User: The target is a barstar (barnase inhibitor) domain-containing protein from Streptomyces.

Target sequence: MLSLCSRHHEPVGIDVELHSARPARNWRKSRATLLQSSYGHGDALADAIGSLQLLGVPGRLTAVDLYGDALMNEQVAAVALGEIPALRQRCTDDRQLAALDDLARLLEQCASTPGSYLWFQGD

Starting minibinder sequence: FFSPGVSRENRREGERFADELIRELRRELFEAVREGRPRRRRERELQRKAEDAFDEFFEDKIRRGDDDLERLEDDLAEFVEERYEELVREVRRQ

All structures and binding changes here are computed predictions, not observations.

Is the E81V candidate a stronger binder than the starting design?

Reply: No, it is predicted to be far weaker. E81, on the binder's third helix, lies against target N26 and W27 and hydrogen bonds to N26 and the W27 backbone. Valine's side chain cannot make such bonds, which may be why the candidate has no reliable placement on the target. The starting design remains the parent, the one later replacements build on.

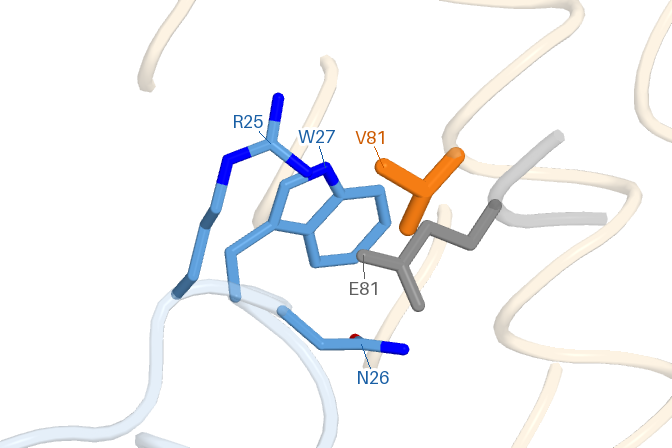
E81V is shown with the old side chain gray, the new one orange, and target R25, N26 and W27 blue. In every panel, a dashed line is a polar contact in that particular model; a bond that most other predictions lack is treated as absent in the text.

User: If we swap in D19E/K49F, does the binder hold on any differently?

Reply: Yes, it is predicted to lose much of its hold, and its placement becomes uncertain. Neither D19 in helix 1 nor K49 in helix 2 steadily touches the target in the parent, so the contacts don't explain this.

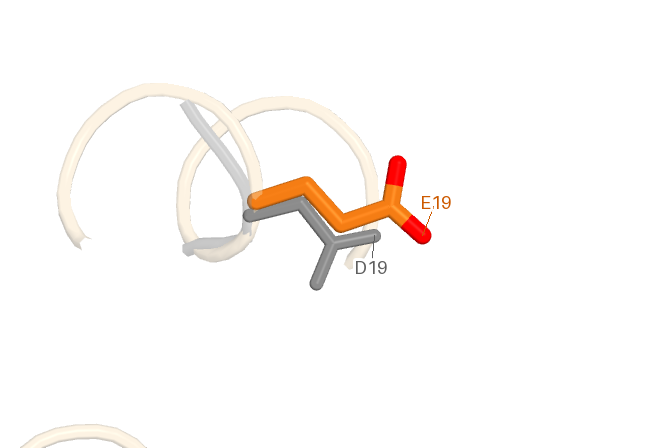
D19E is shown with the candidate laid onto the parent's pose and no target residue close enough to draw.

User: Is V33I/P38R a gain, a loss or neutral for binding?

Reply: A predicted loss. Binder position 33, in helix 1, has no steady contact either way. In the binder's loop, P38 grazes target P11 and D123, whereas R38 meets E10 and forms a salt bridge and backbone hydrogen bond with D123. Binder F54 also reaches target R28. These added contacts don't account for the decline, and neither replacement can be singled out.

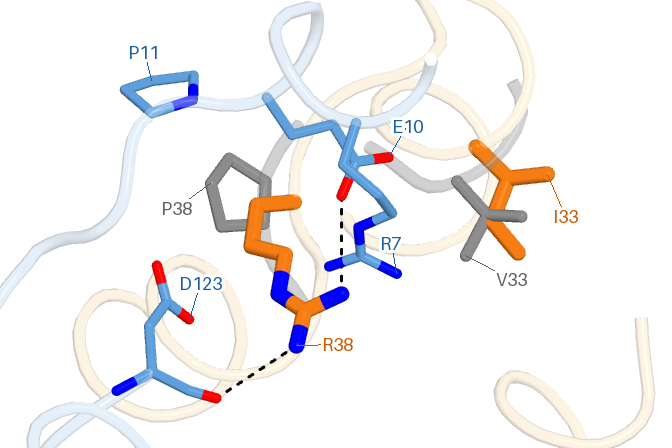
P38R and V33I are shown with target R7, E10, P11 and D123.

User: Should I prioritize E81Q when choosing which binders to make?

Reply: Yes, predicted binding rises. Glutamine gives up the hydrogen bond to target N26 but bonds to the backbone of both R25 and W27, still resting against W27. Unlike glutamate, its amide can donate as well as accept hydrogen bonds, which plausibly suits this stretch of backbone. Binder E51 and F54 gain contacts with target R28, while binder V80 leaves W27. This candidate becomes the parent.

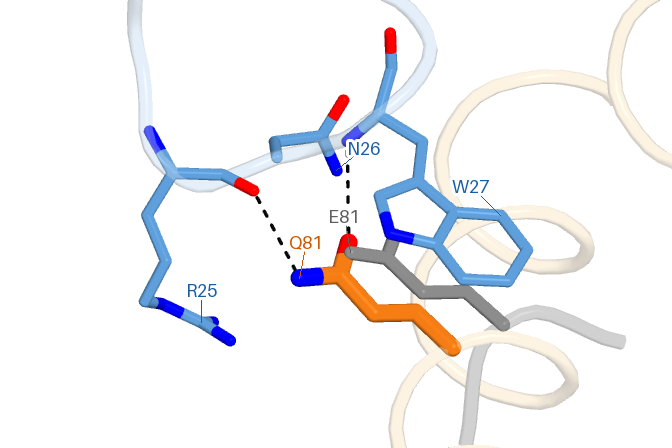
E81Q is shown with target R25, N26 and W27.

User: Does R48Y bind more strongly than this parent?

Reply: No, it is modelled as weaker. Binder R48, in helix 2, forms a salt bridge with target D15 and leans on Y39. Tyrosine keeps the Y39 contact and hydrogen bonds to D15, but a neutral hydroxyl is probably a poorer partner for that acid, even with binder R41 now bridging to it.

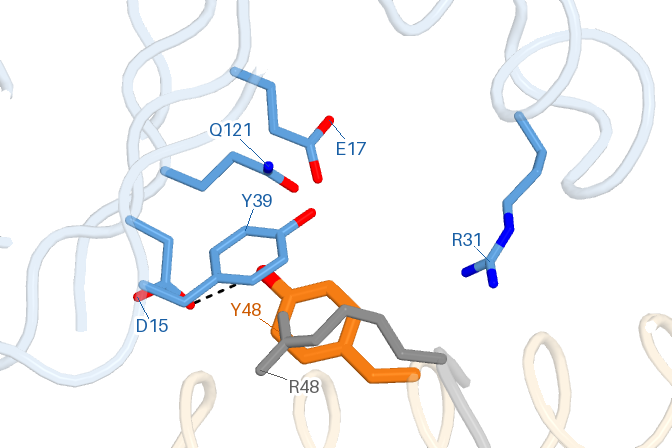
R48Y is shown with target D15, E17, R31, Y39 and Q121.

User: Does A50L/D55E change the binder's hold?

Reply: Yes, the predicted hold drops sharply, leaving no dependable bound arrangement. In the parent's helix 2, A50 sits against target W27, and D55 pairs with R28 and R31. Leucine might crowd the tryptophan, or the longer acid might misalign the salt bridges, but their effects can't be separated.

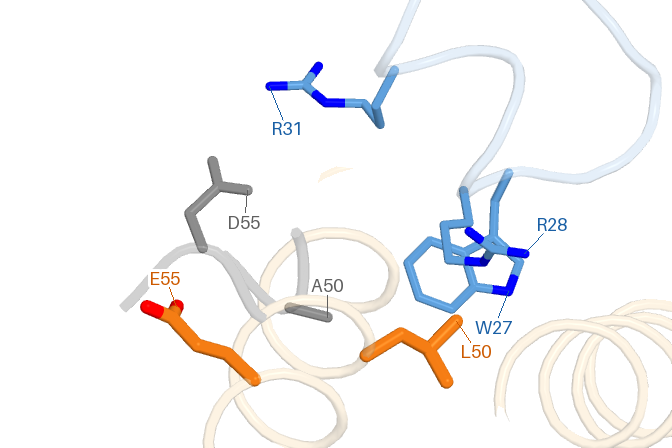
A50L and D55E are shown with target W27, R28 and R31.

User: How would you label R48D/E78Q: gain, loss or neutral?

Reply: A large predicted loss, with the binder's position unresolved. Binder E78, in helix 3, has no steady target contact in the parent. R48D puts a negative charge where arginine pairs with target D15, so repulsion is a likely cause, though E78Q may contribute.

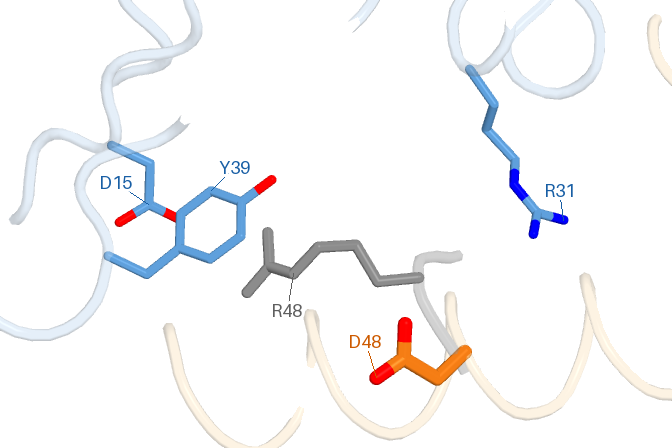
R48D is shown with target D15, R31 and Y39.

User: Is P38L worth prioritizing?

Reply: No, expected binding falls steeply, and the candidate cannot be placed reliably. Binder P38 only brushes target E10, P11 and D123, which explains little. Since the candidate carrying P38R also declines, proline's rigidity may help shape the loop leading into helix 2.

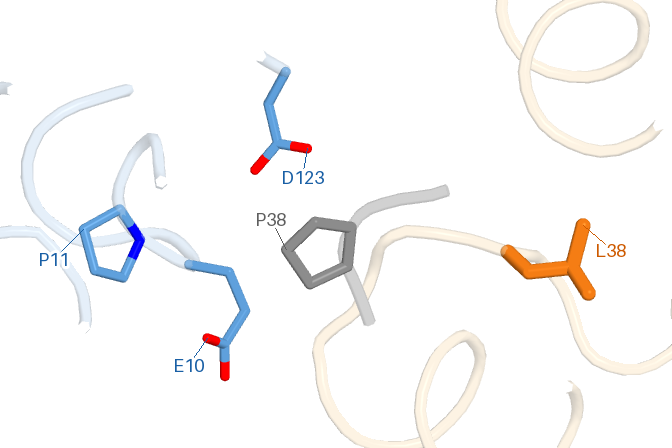
P38L is shown laid onto the parent's pose, with target E10, P11 and D123.

User: Is R37Y a stronger binder than the parent?

Reply: No, it is predicted to be about equivalent. Neither side chain at this binder loop position steadily engages the target. Binder F54 slips off target R28 at no evident cost, and the replacement is not carried forward.

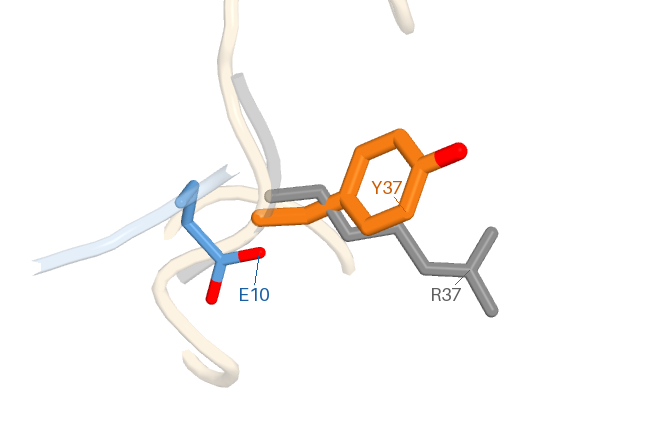
R37Y is shown with target E10.

User: With Q81Y swapped in, is the grip any different?

Reply: Yes, the modelled grip is much poorer. Tyrosine lies along target R25, N26 and W27 but lacks glutamine's hydrogen bonds to the backbone. Binder Y84 also loses touch with W27 as V80 regains it. Together with E81V, this suggests that position 81 needs well-placed hydrogen bonds more than nonpolar surface.

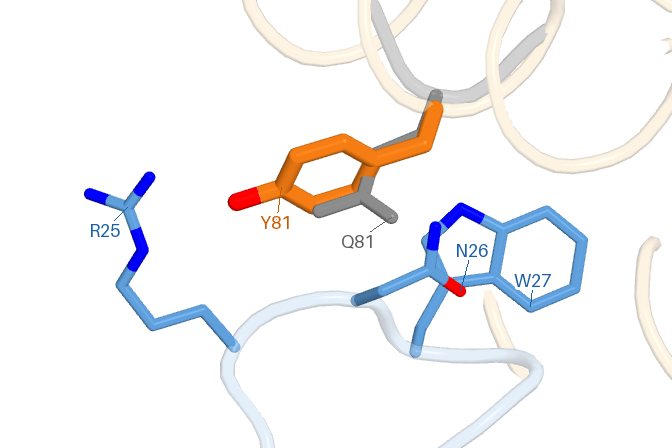
Q81Y is shown with target R25, N26 and W27.

User: Label R40E as gain, loss or neutral.

Reply: A computed loss. Binder R40, early in helix 2, forms a salt bridge with target D69, hydrogen bonds to the Y67 backbone and touches D123. Glutamate retains only the D123 contact, and its charge probably suits this acidic patch poorly.

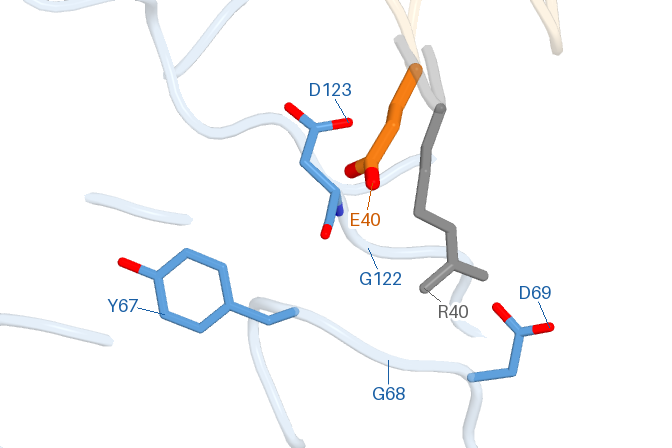
R40E is shown with target Y67, G68, D69, G122 and D123.

User: Should E73W be a priority to make?

Reply: Yes, binding is expected to rise. In helix 3, binder E73 trades its salt bridge with target R28 for a tryptophan lying against that arginine. Binder E70 and D74 now pair with R28, while D55 and F54 let go of it. The benefit may come from giving the arginine an aromatic face while nearby acids balance its charge. The parent now carries E73W/E81Q.

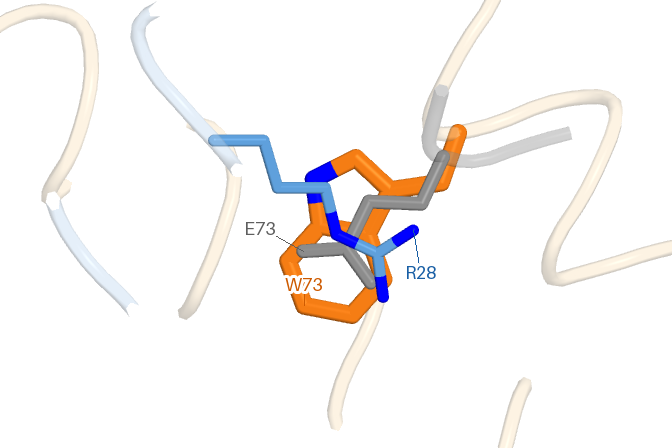
E73W is shown with target R28.

User: Is E51L/Y84F stronger than that parent?

Reply: Yes, it is predicted to be stronger. Binder L51, in helix 2, keeps glutamate's contact with target W27 and R31 but drops the salt bridge to R31. F84, in helix 3, rests on W27 as tyrosine does. Binder R41 gains a salt bridge with target D15, and binder A50 leaves W27. A more hydrophobic setting for W27 may help, though neither replacement can take the credit alone. Both join the parent.

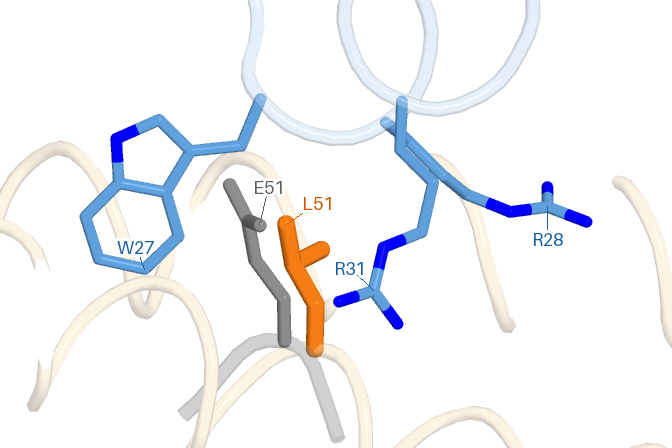
E51L is shown with target W27, R28 and R31.

User: If we introduce L51D/Q81E, does the hold change?

Reply: Yes, the computed hold weakens greatly, although binder D51 forms a salt bridge with target R31, and E81 with R28. Position 81 exchanges its bonds to the R25 and W27 backbone for one to N26. Binder Q47 also loses its hydrogen bond to W27, and R41 and E70 lose their bridges to target D15 and R28, respectively. Charges beside W27 may be unfavorable, but each replacement's share is unknown.

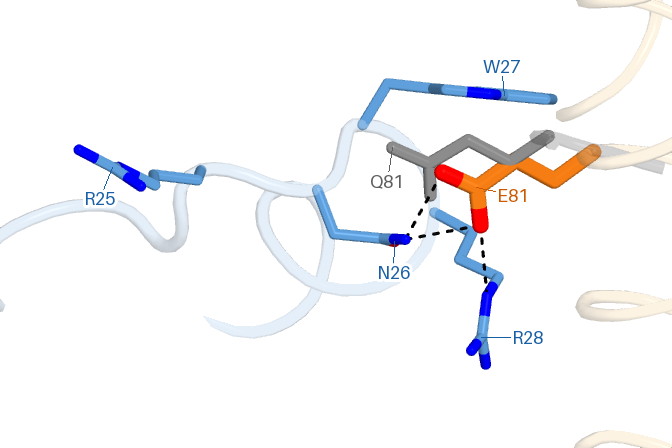
Q81E is shown with target R25, N26, W27 and R28.

User: Does R41T/R44L count as gain, loss or neutral?

Reply: A large predicted loss. In the parent, both helix 2 arginines pair with target D15. R41 also hydrogen bonds to the target backbone at G42, and R44 at Q121 and G122. Neither threonine nor leucine keeps a steady contact, and binder R48 loses D15 and Y39 too. The arginines appear to anchor this end of the helix as a group.

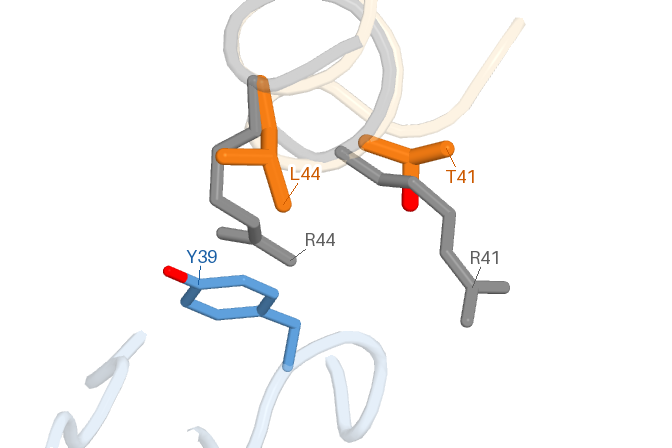
R41T and R44L are shown with target Y39, the old binder laid onto the new pose.

User: Would you prioritize R48I?

Reply: No, predicted binding falls sharply. Isoleucine keeps neither the salt bridge with target D15 nor the contact with Y39. Binder R44 picks up target E17 and Y39, while R40 and R41 shed some of their hydrogen bonding. With tyrosine and aspartate also in weaker candidates, position 48 seems to need arginine's reach and positive charge.

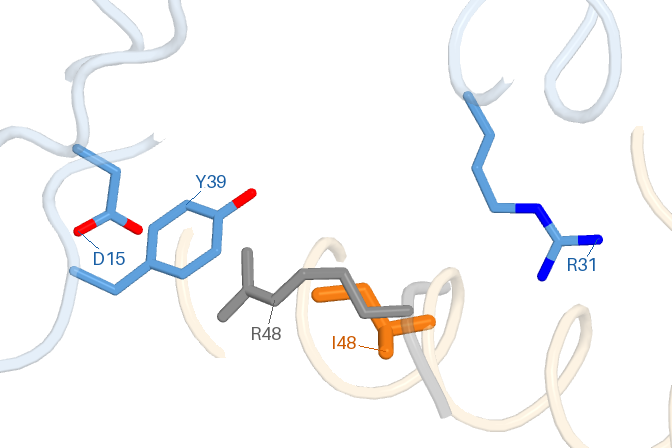
R48I is shown with target D15, R31 and Y39.

User: Which design is best overall?

Reply: The one carrying E51L/E73W/E81Q/Y84F, which is predicted to bind far better than the start and has a confidently modelled interface.

Final sequence: FFSPGVSRENRREGERFADELIRELRRELFEAVREGRPRRRRERELQRKALDAFDEFFEDKIRRGDDDLERLWDDLAEFVQERFEELVREVRRQ

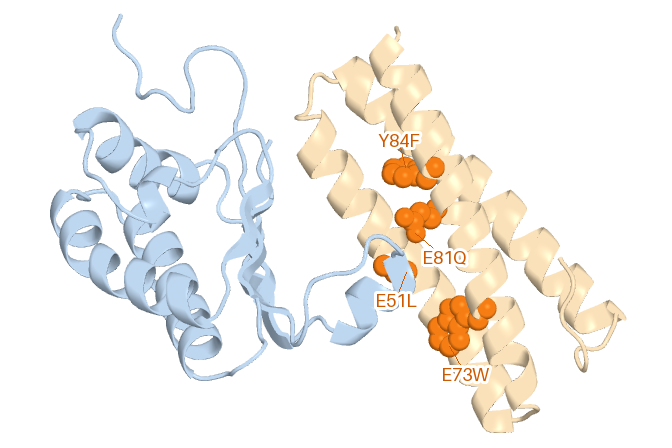
The whole final complex shows the target in pale blue and the binder in pale orange, with side chains that differ from the start as orange spheres.

User: What does this target want from a binder?

Reply: The predictions favor arginines at binder positions 40, 41, 44 and 48, facing target D15, D69 and nearby backbone. Around target W27, they favor hydrophobic L51 and F84, assessed only as a pair, and glutamine at 81 to hydrogen bond with the R25 and W27 backbone. For target R28, they favor an aromatic W73, accompanied in the model by acidic E70 and D74, while binder D52 and D55 pair with target R31.

They argue against acidic or uncharged replacements in the arginine cluster, against valine, tyrosine or glutamate at 81, and against losing the loop proline at 38. Extra salt bridges alone don't ensure better predicted binding: beside W27, nonpolar contact and a neutral amide appear to serve better than added charge.